Mutating a minibinder against a ferritin-like protein

The target, a ferritin-like domain-containing protein from Litoribacter: MIFPDHPSPKRLQDHDNQVLATLFLTDLKSIYGTEKEMLDILGLFLRKEFSKDFGKTISFYASISNKHVENLETIFLLVDNPIKSIHGHILSAVSQEAKDISEDNDSSPAIIDLKIYKLLSHFNHYKIACYSQLVAVSDKMGLTDVNGLLRENLHSEQKMSEKIQTSESLLTF

The starting binder, of 83 residues: MEELPELTMEELEELINDEDLGKMSPEELDFLLEELGRQRMNLSQAKRNGDDSYGDLTDEEKDEKLKLFDKVIDIVMDYEFEK

The two are predicted to dock like this:
């Protein structure tokens, strides 16, 4: 028979913890789907002809998103939950816009760069918001190792925001 | 269009303490970041897929090298942002 060292008020706290766990798992699956789709979107953009310097930013962002997927998969293992993704309405809208950009054969490379920049900037800030909430919830749940991995992903997204903003392609039109 | 040769773990460790990173131009830092990201991506995908391309490294050594890539990338990004 195993009991926790610090018993807590059972019923309200147990219910609140289950609600938090359900919200956390749903959001974890959502950001996992987001990062997997991000890799597909960035791969699609790398097939386009655009300025060499902006292509470097896209390629680098793909490596960042790949690291994020690795961390999220580790988190699934830490919480003993099958790896699974959820594809919500926001992600569907971003994916459709990325597809429209990829199929735009009429715009100049400079215009394509601008469209990609705007999409990546918006998507980057969406991910910052998602990771910020996951960090906050995992902290409330006392999931220290999970929280650490989520903070790594949040930090690199925040650094990526600065890199996107300083992209020299914004200065060429 | 020149790629860097595959960086060793020793070379990555040297970059962590490399004073000359702060002297690099933004263009040089961007090239280095792109190459670090590409090499990290290749190692990560090889590990995920069970690819023998890095056959001399154990899974633990691959994980250690991935952590070294991440550390160097963070450092180089910090120098880039100081411009």

The site was largely helical, with the target's hydrophobic F60 amid charged and polar side chains. The binder's helix 3 ran along target residues K56 to E73, while helix 4 reached F60, K67 and K159 to K163. All structures and outcomes here were computed, and none was confirmed by experiment. Each step mutated the parent, the best binder up to that point.

Step 1, E34A+S53T, was predicted to stabilize the complex. In helix 3, A34 lay against the target's K56 as glutamate had, and the binder's D30 now touched that lysine too. Loop position 53 had no lasting contact in either form. The acid at 34 was evidently dispensable, though neither mutation could be credited alone. This became the parent.

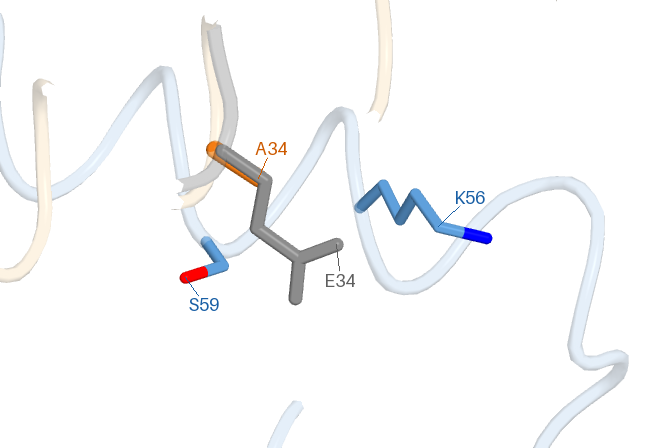
E34A near the target's K56 and S59, with the old side chain gray, the new one orange and target residues blue. Throughout, dashed lines are the polar contacts of just the one model drawn; the description keeps to bonds found in a majority of the models.

Step 2, M1G+L33A, left predicted affinity essentially unchanged. Glycine gave up the N-terminal contact with the target's K56, while the smaller A33 still reached the target's F60. The binder's D30 and F81 also lost some packing, at no apparent cost. The parent was retained.

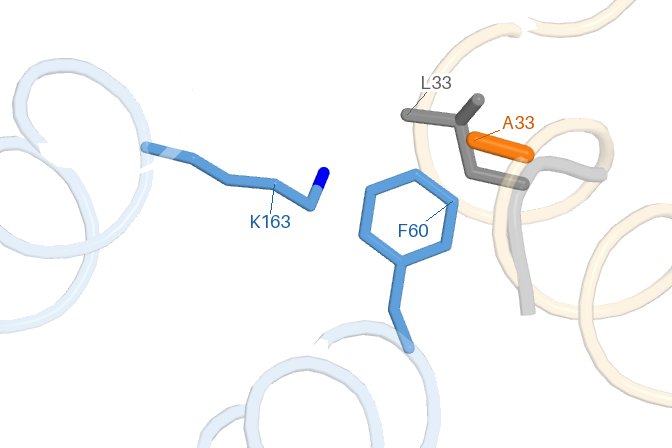
L33A beside the target's F60 and K163.

Step 3, L33E+R40H, came out far behind in the prediction, with no reliable binding pose. In the parent, L33 rested on the target's F60, and R40 lay along the target's K67 while forming a salt bridge with its E70. A charge beside an aromatic face, or a histidine too short for that bridge, could explain the loss.

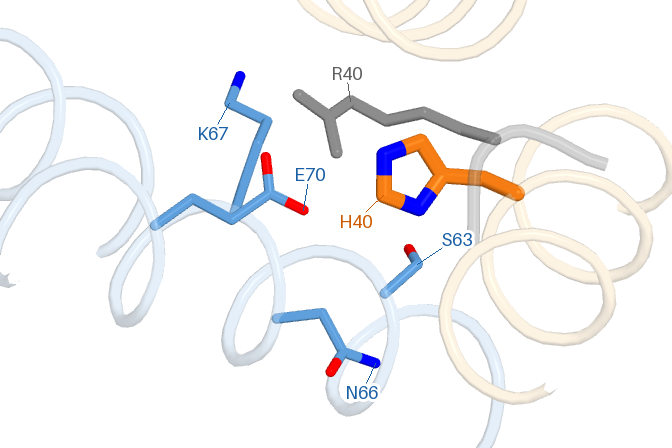
R40H with the target's S63, N66, K67 and E70.

With I73M+D74Y in step 4, predicted affinity decreased sharply. Both sat in helix 4. M73 kept the contact with the target's F60, but Y74 traded a salt bridge and backbone hydrogen bond to the target's K159 for packing against its H155 and S156. Losing the charge pair was the likelier cause.

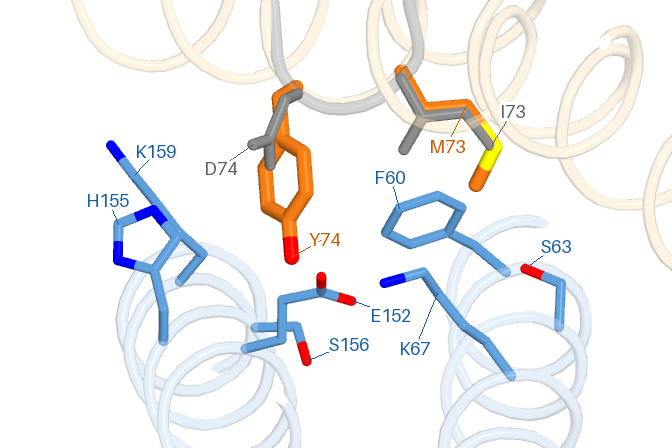
I73M and D74Y among target residues including F60, H155, S156 and K159.

Step 5, D30Y+S44N, was expected to be a much weaker binder and could not be placed with confidence. D30 had formed a salt bridge with the target's K163, and S44 had hydrogen-bonded to its N66 and E70. Either larger side chain may have fitted poorly.

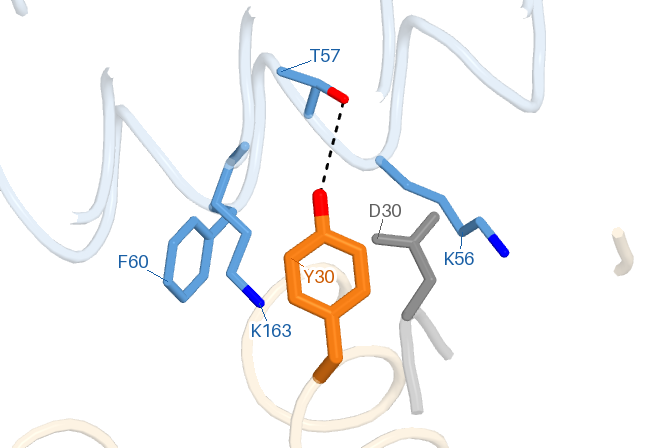
D30Y near the target's K56, T57, F60 and K163.

Step 6, R40K+D78E, was predicted to destabilize the complex greatly, leaving its geometry uncertain. Both mutations preserved charge, so the parent's salt bridges, from R40 to the target's E70 and from D78 to its K159, may have depended on shape and reach as well.

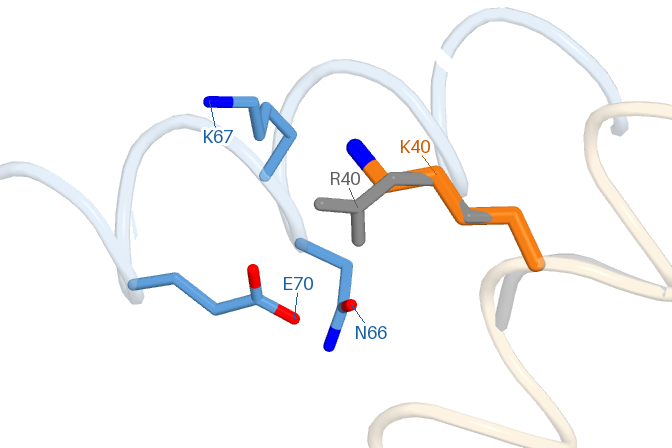
R40K, overlaid on the parent's pose, with the target's N66, K67 and E70.

In step 7, F81L+E82A came out ahead in the prediction. At the end of helix 4, leucine covered the same target residues as phenylalanine: K159, E162 and K163. Position 82 stayed clear of the target. Leucine might have suited the aliphatic stems of those side chains, but the contacts did not explain the gain. Both mutations were carried forward.

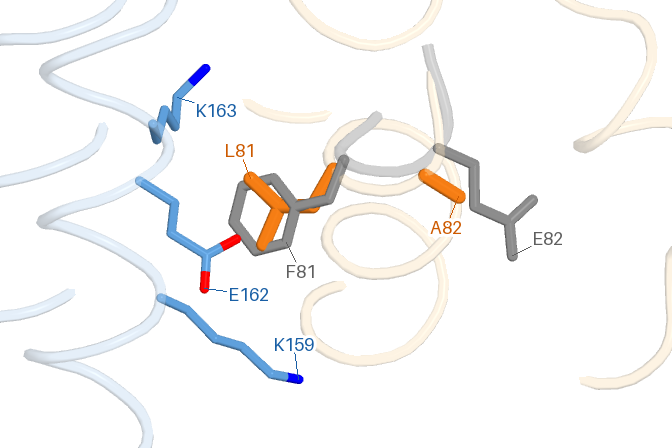
F81L and E82A with the target's K159, E162 and K163.

For D70P+E80R, step 8, predicted affinity fell steeply and no dependable pose emerged. The binder's D70 and E80 had paired with the target's K67 and K163, respectively. Proline could have distorted helix 4, and arginine would have set a positive charge against a lysine.

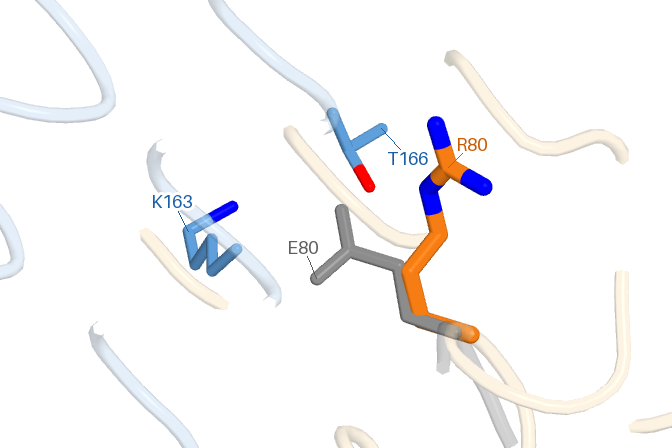
E80R, superposed on the parent's pose, near the target's K163 and T166.

Step 9, M41L+S44I, was predicted to destabilize the complex severely. L41 still touched the target's N66 but, unlike methionine, missed its A62. I44 merely leaned on the target's E70, where serine had hydrogen-bonded to both N66 and E70. This polar patch probably needed a hydroxyl more than added hydrophobic bulk.

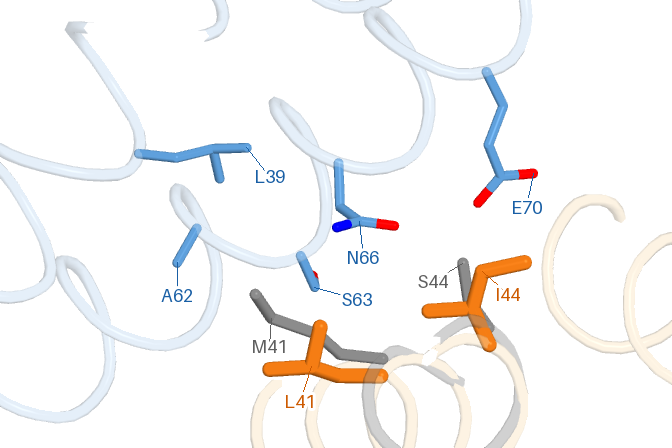
M41L and S44I with target residues including A62, N66 and E70.

Step 10, L33I+D70N, came out about level in the prediction. I33 maintained the packing on the target's F60. N70 stayed against the target's K67 without the salt bridge, suggesting that this charge pair contributed little. The parent remained in place.

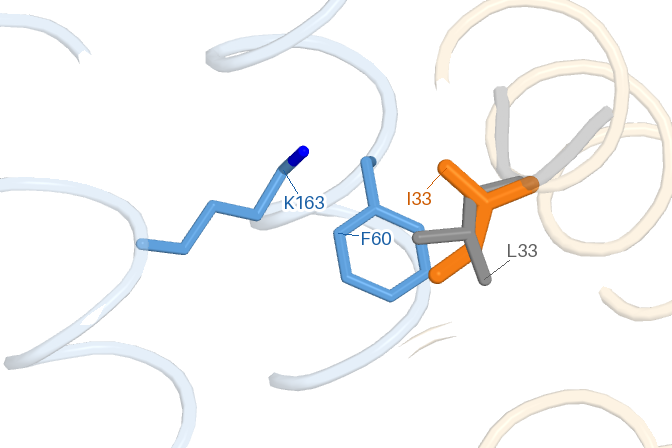
L33I next to the target's F60 and K163.

Step 11, M41E+D78N, was expected to be a weaker binder. E41 gained a hydrogen bond to the target's N66 but lost its A62, and the binder's S44 no longer bonded to N66. N78 reduced the salt bridge with the target's K159 to a hydrogen bond. The new bonds apparently did not repay those losses.

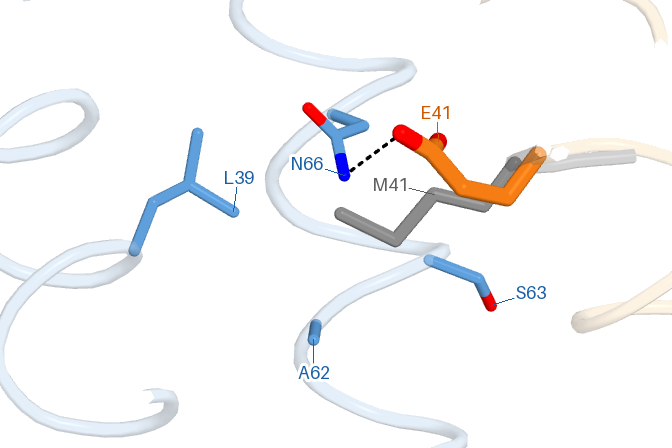
M41E with the target's L39, A62, S63 and N66.

G37S+M41F, in step 12, came out far behind in the prediction. In helix 3, glycine had only grazed the target's F60 and S63, whereas serine packed against the first and hydrogen-bonded to the second. However, F41 lost the target's A62, and the binder's D70 lost its salt bridge to the target's K67. The added bulk may have shifted the helices.

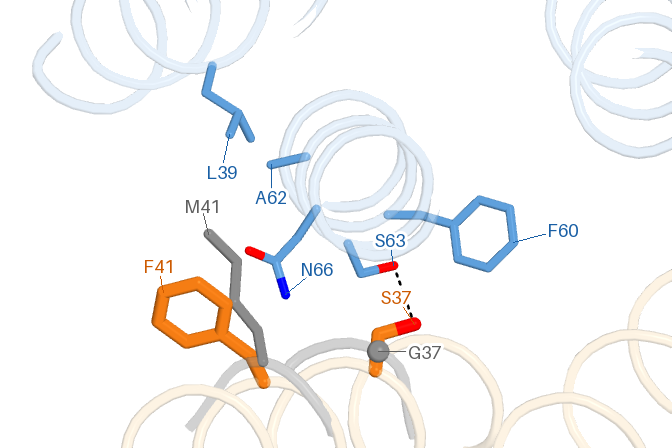
G37S and M41F among target residues including F60, A62, S63 and N66.

Step 13, D30L+E80D, was predicted to leave the complex about as stable. L30 gave up the salt bridge to the target's K163 and packed against its D53 and K56, with the binder's F31 also reaching K56. D80 preserved its own bridge to K163. New packing may have offset the lost charge pair, and the parent stood.

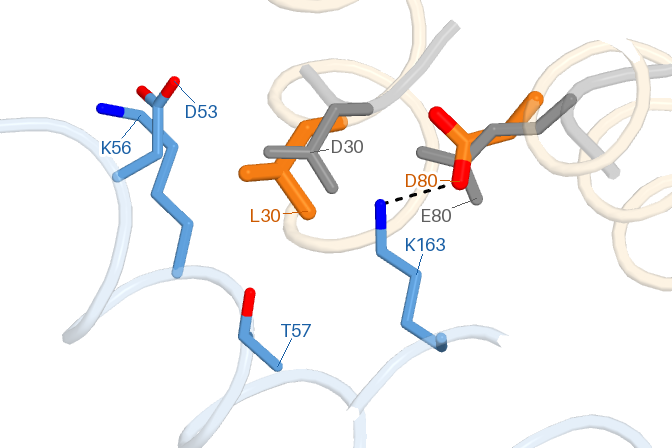
D30L and E80D with the target's D53, K56, T57 and K163.

With D30L+R40K in step 14, predicted affinity decreased greatly and the binder's placement was uncertain. Since D30L had been tolerated alongside E80D, suspicion fell on R40K. Lysine lacks arginine's broad guanidinium group and may have bridged poorly to the target's E70.

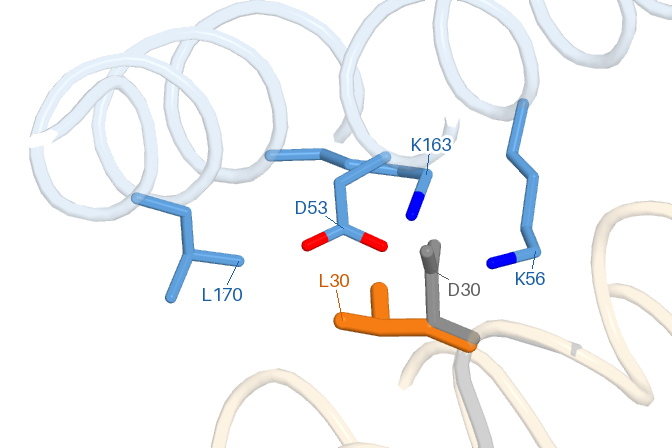
D30L, overlaid on the parent's pose, near the target's D53, K56 and K163.

Step 15, D74W+L81W, was expected to be a far weaker binder, again without a trustworthy pose. Like tyrosine earlier, tryptophan at 74 could not form the salt bridge to the target's K159. At 81, it may have been too large to lie across the target's K159, E162 and K163.

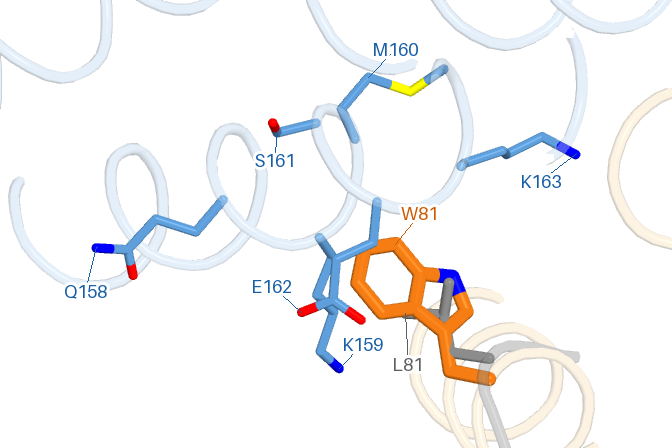
L81W, superposed on the parent's pose, with target residues including K159, E162 and K163.

In step 16, D30N+D70W was predicted to stabilize the complex. N30 held the target's K163 by a hydrogen bond instead of a salt bridge and left its K56, which the binder's F31 now touched. W70 lost the salt bridge to the target's K67 but packed against its I64, K67 and S156 and hydrogen-bonded to its E152. The indole, a broad ring with an NH donor, plausibly suited this mixed surface, although its effect was not isolated. Both mutations were kept.

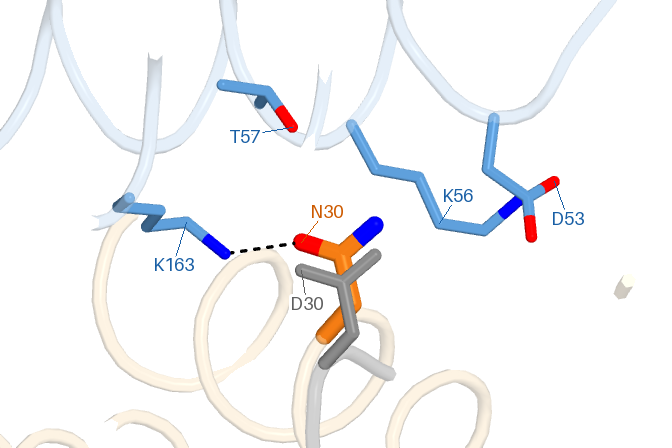
D30N near the target's D53, K56, T57 and K163.

This was the best design overall, combining D30N+E34A+S53T+D70W+F81L+E82A. It came out far ahead of the start in the prediction, with a confidently modelled interface.

Its sequence: MEELPELTMEELEELINDEDLGKMSPEELNFLLAELGRQRMNLSQAKRNGDDTYGDLTDEEKDEKLKLFWKVIDIVMDYELAK

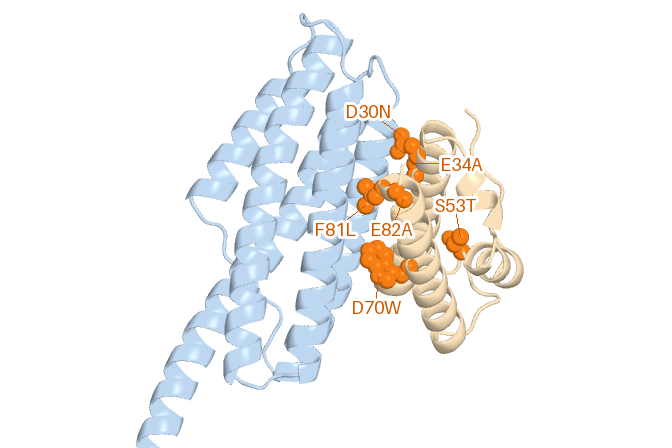
The final complex, with the target pale blue, the binder pale orange and side chains differing from the start as orange spheres.

The predictions favored a hydrophobic center with polar partners around it. Binder positions 33, 73 and 77 covered the target's F60 with nonpolar side chains, and 33 accepted alanine or isoleucine. In helix 3, they favored arginine at 40 for the target's E70, a small hydroxyl at 44 for its N66 and E70, and flexible methionine at 41 to reach its A62. The binder's Q45 and R48, never varied, bonded to the target's N66 and E73.

In helix 4, the predictions favored acids at 74 and 78 for the target's K159, an acid at 80 for its K163, leucine at 81 and tryptophan at 70. Positions 30 and 34 did not need a charge. Since mutations came in pairs, individual preferences remained inferences. The changes to avoid, on these predictions, were replacing the binder's R40, M41 or S44, putting aromatics at 74, introducing proline into helix 4, and placing an acid against the target's F60 or a positive charge against its K163.